Student: The target is a bacterial four-helix bundle copper-binding protein: MMNAKLQSCIQACSNCAIVCQTCAAACLGEDDVKMMARCIKLDMDCADICQLAANFMARDSEYAADICRLCAQICRACGEECKKHEADHCQRCAEACMACAEECERMAG

The starting minibinder is: GPDEEDYTDEDIRELRRRYLANVERILASLESGRMRRLAKSPAMREAVEELRARYEGNKAQIEALLQ

Predicted structure:
Amino acid sequence: MMNAKLQSCIQACSNCAIVCQTCAAACLGEDDVKMMARCIKLDMDCADICQLAANFMARDSEYAADICRLCAQICRACGEECKKHEADHCQRCAEACMACAEECERMAG
Amino acid sequence: GPDEEDYTDEDIRELRRRYLANVERILASLESGRMRRLAKSPAMREAVEELRARYEGNKAQIEALLQ
């Protein structure tokens, strides 16, 4: 049903989605949460688009490449924001976002 | 200038509510019939359950903050 390139990208997007959601949850619980608001919003946007991209790829949608192109853009923006924060969950999120962006860029062509 | 921002306590409460709505949607997707059909091997089923447990934990953390 799915080839290896497609399966790899689906896995990267699924991982990125949970990592970004986990980072957002951690940020939402910080005492200084207002300083994290931009990070939180990008984490949530990134998690949303990554889950959507995984769903489109799993269905072999004709539009999977288009979604992946947008997903890569959002993942790079999220990763750049998360790099600014020293917390471990932000650094892990940045790494997952950059890895996912690379996979999505390959799918988009 | 623009200061410091601008996020009020109500803005933060709204972000927390939006987070919960988002997690509920993800959990529904993980429980769908399509996801169950994709998780054919025991290892894949365990991976899906691990993801579900992580999202449930995140949800509980934010629910506690909205008490």

All structures here are computed models, and the binding outcomes are predictions drawn from them, not measurements.

Arg18, in the binder's first helix, only grazes target Met44. What does R18M do to the interaction?

Tutor: Nothing notable; the predicted interaction holds. Methionine also just brushes Met44, and binder Asn22 gains a hydrogen bond to target Gln21. The position seems peripheral, and the starting design remains the current lead.

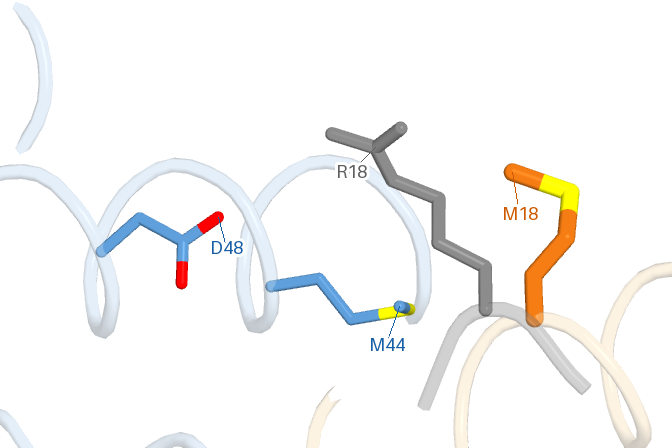
R18M beside target Met44 and Asp48, with the old side chain gray, the new one orange and target residues blue. Throughout, dashed lines are the polar contacts of just the one model drawn; some don't hold up in repeat predictions, and the text doesn't count them.

Student: Tyr55, in the binder's third helix, rests against target Ile18 and Gln21. Can Y55W be regarded as beneficial?

Tutor: No, it is predicted to be detrimental. No reliable placement emerges, so the new contacts are unknown, but the larger ring may not fit.

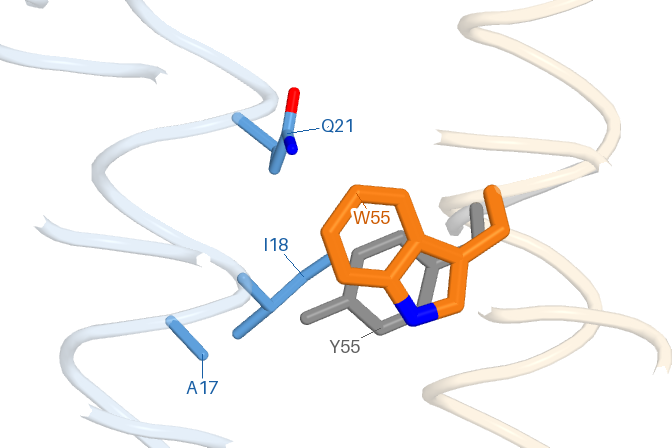
Y55W near target Ala17, Ile18 and Gln21.

Student: Binder Tyr19, in the first helix, touches target Gln21, Ala24, Ala25, Leu28 and Met44, and hydrogen-bonds to the Gln21 backbone. What is the net effect of Y19H?

Tutor: A net loss in predicted binding, with an uncertain pose. Histidine is probably too polar for this largely hydrophobic patch.

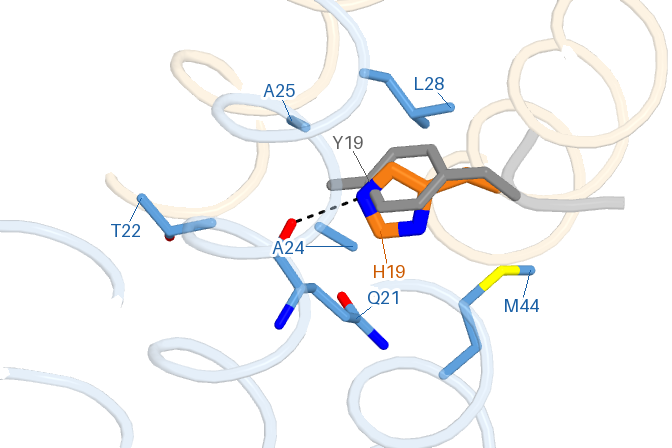
Y19H among target Gln21, Ala24, Ala25, Leu28 and Met44.

Student: One turn earlier, binder Arg16 lies against target Leu28 and hydrogen-bonds to its backbone. Does the R16L variant show enhanced affinity?

Tutor: No, computed affinity is diminished, and the binder cannot be placed confidently. Leucine's side chain cannot donate that hydrogen bond, which may explain the loss.

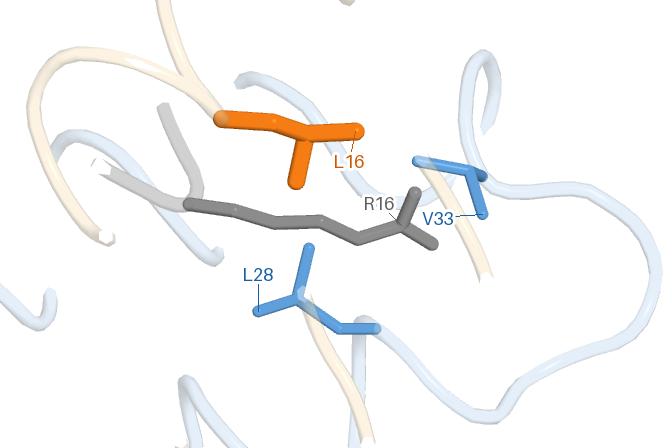
R16L near target Leu28 and Val33.

Student: Binder Arg54, in the third helix, leans on target Ile18. Tell me what R54Y does to the interaction.

Tutor: It holds about steady in the model. Tyrosine meets target Thr22, hydrogen-bonding to its side chain and backbone, while binder Tyr7 loses its contacts with target Lys41. These changes may cancel, and the mutation is not kept.

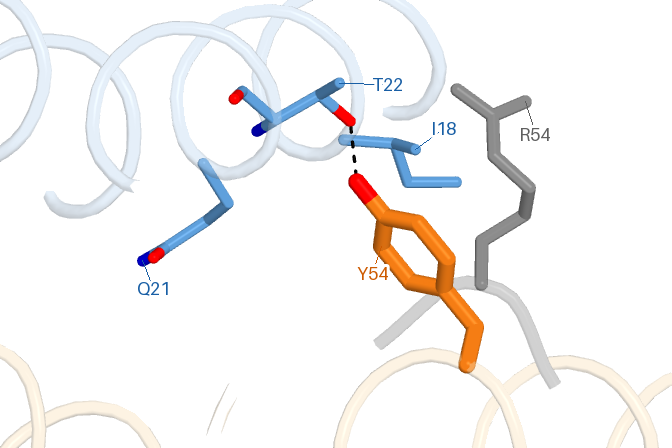
R54Y beside target Ile18, Gln21 and Thr22.

Student: Binder Ile12, in the first helix, nestles against target Val33 and Lys34. Is I12Y beneficial for engaging the target?

Tutor: No, the prediction is unfavorable and offers no dependable pose. A bulky aromatic ring may crowd a spot that suits a compact aliphatic group.

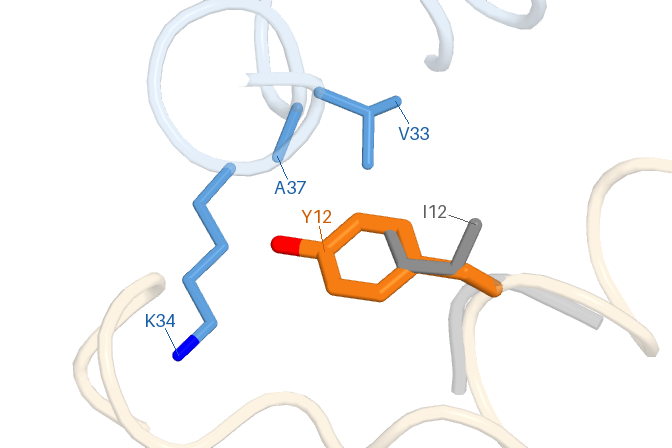
I12Y near target Val33, Lys34 and Ala37.

Student: Back to binder Tyr19, which spans the target patch from Gln21 to Leu28 and Met44. What is the net effect of Y19V?

Tutor: No net effect is predicted, so tyrosine stays. Valine still touches Leu28 and Met44. Binder Leu15 picks up target Leu28 and Ile40, and target Gln21 gains a hydrogen bond from binder Asn22 while losing contact with binder Ile26. Taken with histidine, this suggests that hydrophobic packing matters more here than a ring.

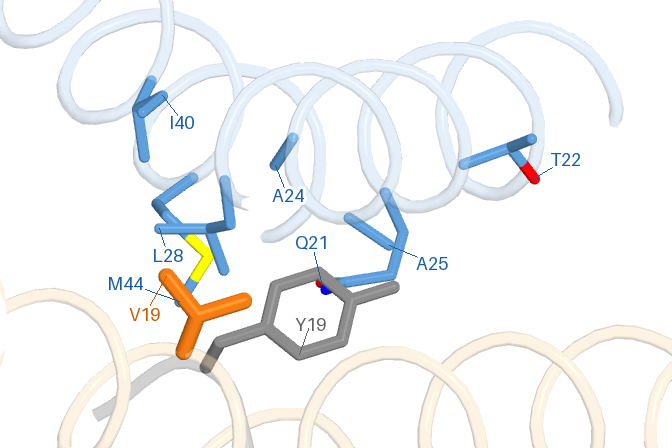
Y19V among target Gln21, Ala25, Leu28, Ile40 and Met44.

Student: Glu4, in the binder's opening loop, has no steady target contact. Does E4P enhance affinity over the current lead?

Tutor: Yes, predicted affinity is greatly enhanced, and this variant becomes the current lead. Proline settles against target Met35. It adds a nonpolar contact, and its constrained backbone may also steady the loop.

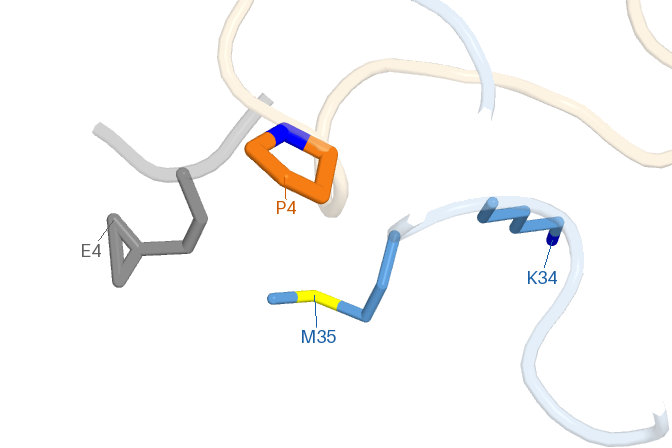
E4P near target Lys34 and Met35, with the old binder laid onto the new pose.

Student: Binder Leu65, late in the third helix, only skims target Leu28 and Gly29. What does L65R do to the interaction?

Tutor: It sharply loosens the modelled interaction, leaving no trustworthy pose. Such light contacts hardly explain so large a loss, though a charge beside Leu28 may be unwelcome.

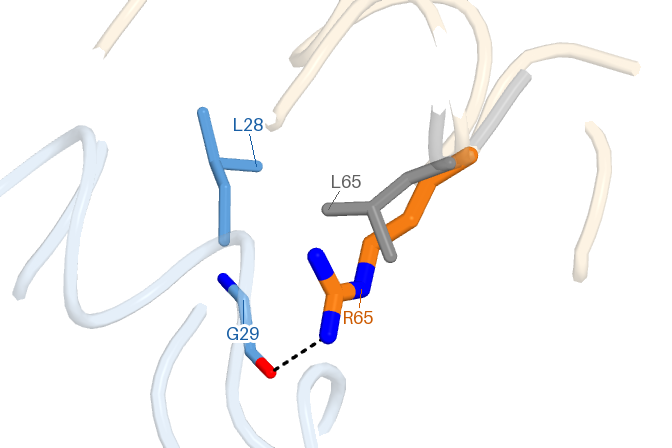
L65R beside target Leu28 and Gly29.

Student: Thr8, in the binder's loop, just reaches target Lys34. Can T8Q be considered beneficial?

Tutor: No, it is expected to be detrimental. Glutamine makes the same faint contact, so the interface does not explain the loss.

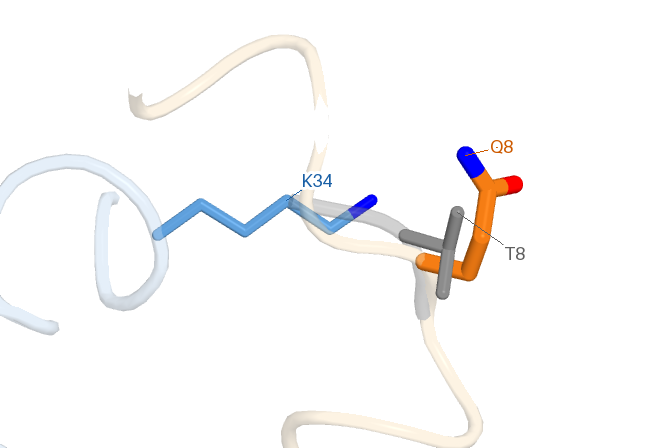
T8Q beside target Lys34.

Student: Binder Ile62, in the third helix, sits against target Ala25 and Leu28. What is the net effect of I62L on the current lead?

Tutor: A large net loss in predicted binding, without a reliable pose. The two residues are similar in size and hydrophobicity, so where the side chain branches probably matters.

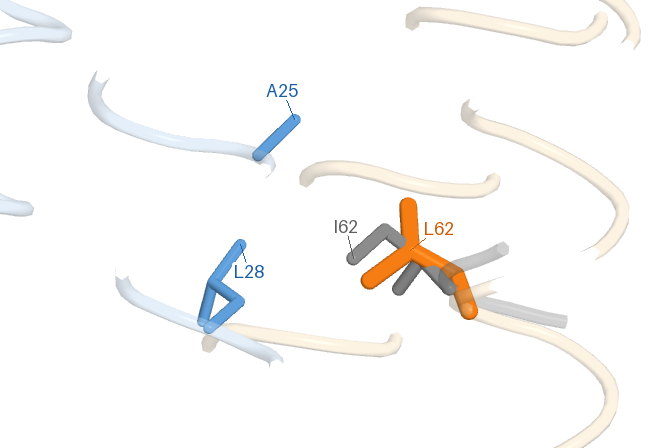
I62L near target Ala25 and Leu28.

Student: Binder Asp9, at the start of the first helix, forms a salt bridge with target Lys34. Does the D9N variant show enhanced affinity?

Tutor: No, modelled affinity is diminished. Asparagine hydrogen-bonds to Lys34, and binder Tyr55 gains contact with target Ile18, but apparently neither replaces the attraction between opposite charges.

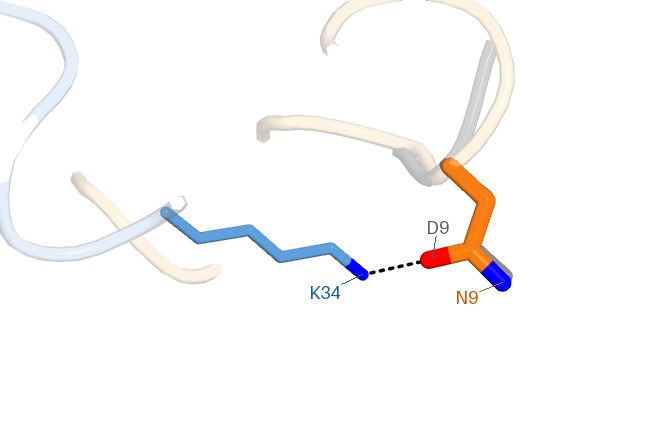
D9N beside target Lys34.

Student: Tyr7, in the binder's loop, contacts target Lys34, Ala37 and Lys41, hydrogen-bonding to Lys41 and, through its backbone, to Lys34. What does Y7E do?

Tutor: It loosens the predicted interaction. Glutamate still touches Lys34 and Ala37 and forms a salt bridge with Lys41, while binder Arg18 gains contact with target Met44 and a salt bridge to target Asp45. The ring's packing along Lys41 seems worth more than these charge pairs.

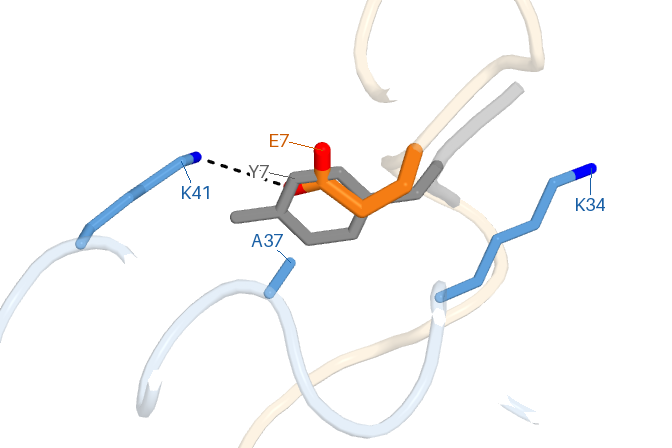
Y7E among target Lys34, Ala37 and Lys41.

Student: Binder Ile26, in the first helix, rests on target Gln21. Can I26K be regarded as beneficial?

Tutor: Yes, the predicted benefit is large, and it joins E4P in the current lead. Lysine keeps that contact, hydrogen-bonds to Gln21 and forms a salt bridge with target Asp48. Binder Tyr19 also adds a hydrogen bond to Gln21. A long, positively tipped side chain appears to suit this polar, acidic area.

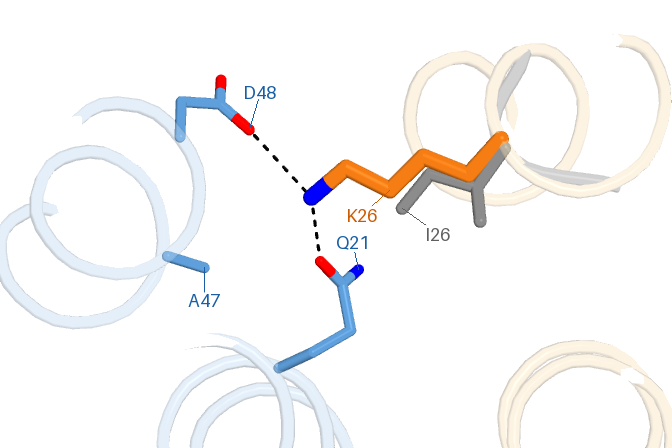
I26K near target Gln21, Ala47 and Asp48.

Student: In the current lead, Asn58 in the third helix touches target Ala25. What is the net effect of N58Q?

Tutor: A net gain in computed binding, so the mutation is kept. Glutamine retains Ala25 and hydrogen-bonds to target Thr22, although binder Leu65 loses contact with target Gly29. The extra methylene probably brings the amide within better reach.

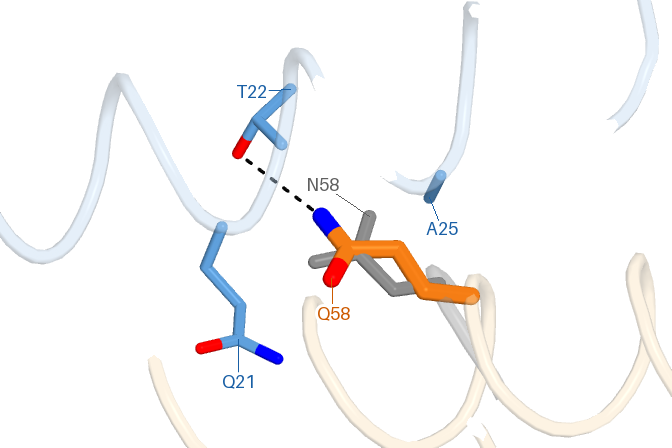
N58Q beside target Gln21, Thr22 and Ala25.

Student: Binder Asn22, in the first helix, now hydrogen-bonds to target Gln21 and Asp48 and touches target Met44. Does N22R enhance affinity?

Tutor: No, predicted affinity is greatly diminished. Arginine lies against Gln21 and Met44 and forms a salt bridge with Asp48, but binder Lys26 loses its bonds to Gln21 and Asp48, and binder Gln58 loses its bond to target Thr22. Arginine seems to compete with Lys26, disrupting a network to gain one salt bridge.

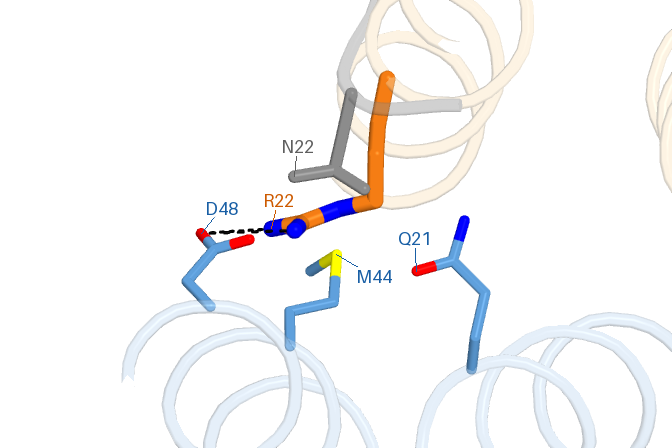
N22R among target Gln21, Met44 and Asp48.

Student: Which design is best overall?

Tutor: The one carrying E4P, I26K and N58Q, which has a confidently modelled interface and is predicted to bind far better than the start: GPDPEDYTDEDIRELRRRYLANVERKLASLESGRMRRLAKSPAMREAVEELRARYEGQKAQIEALLQ

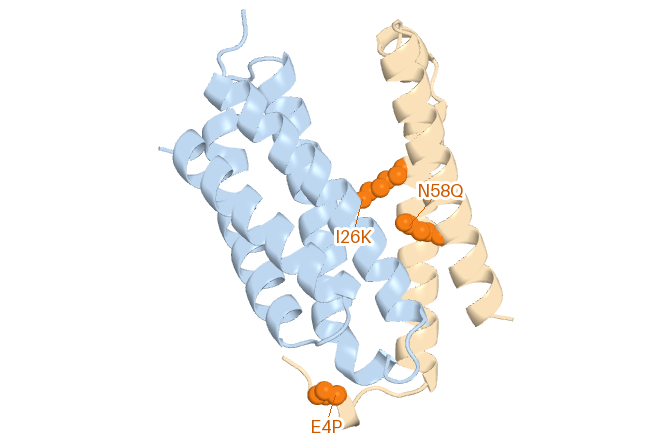
The final complex, with the target pale blue, the binder pale orange and side chains that differ from the start as orange spheres.

Student: What does this target want from a binder?

Tutor: The predictions favor well-fitted nonpolar contacts. Around target Ala25, Leu28 and Met44, that means tyrosine or valine at binder position 19 and isoleucine at 62, with binder Arg16 bonding to the Leu28 backbone. Along target Val33 to Lys41, they favor binder Pro4, Tyr7 and Ile12 for packing, and binder Asp9 for its negative charge. Near target Gln21, Thr22 and Asp48, they prefer polar side chains of matching reach: binder Asn22, Lys26 and Gln58.

They disfavor larger aromatics at binder positions 12 and 55, histidine at 19, leucine at 16 or 62, glutamine at 8 and arginine at 65. They also warn against buying a salt bridge at the cost of existing contacts, as with glutamate at 7 or arginine at 22.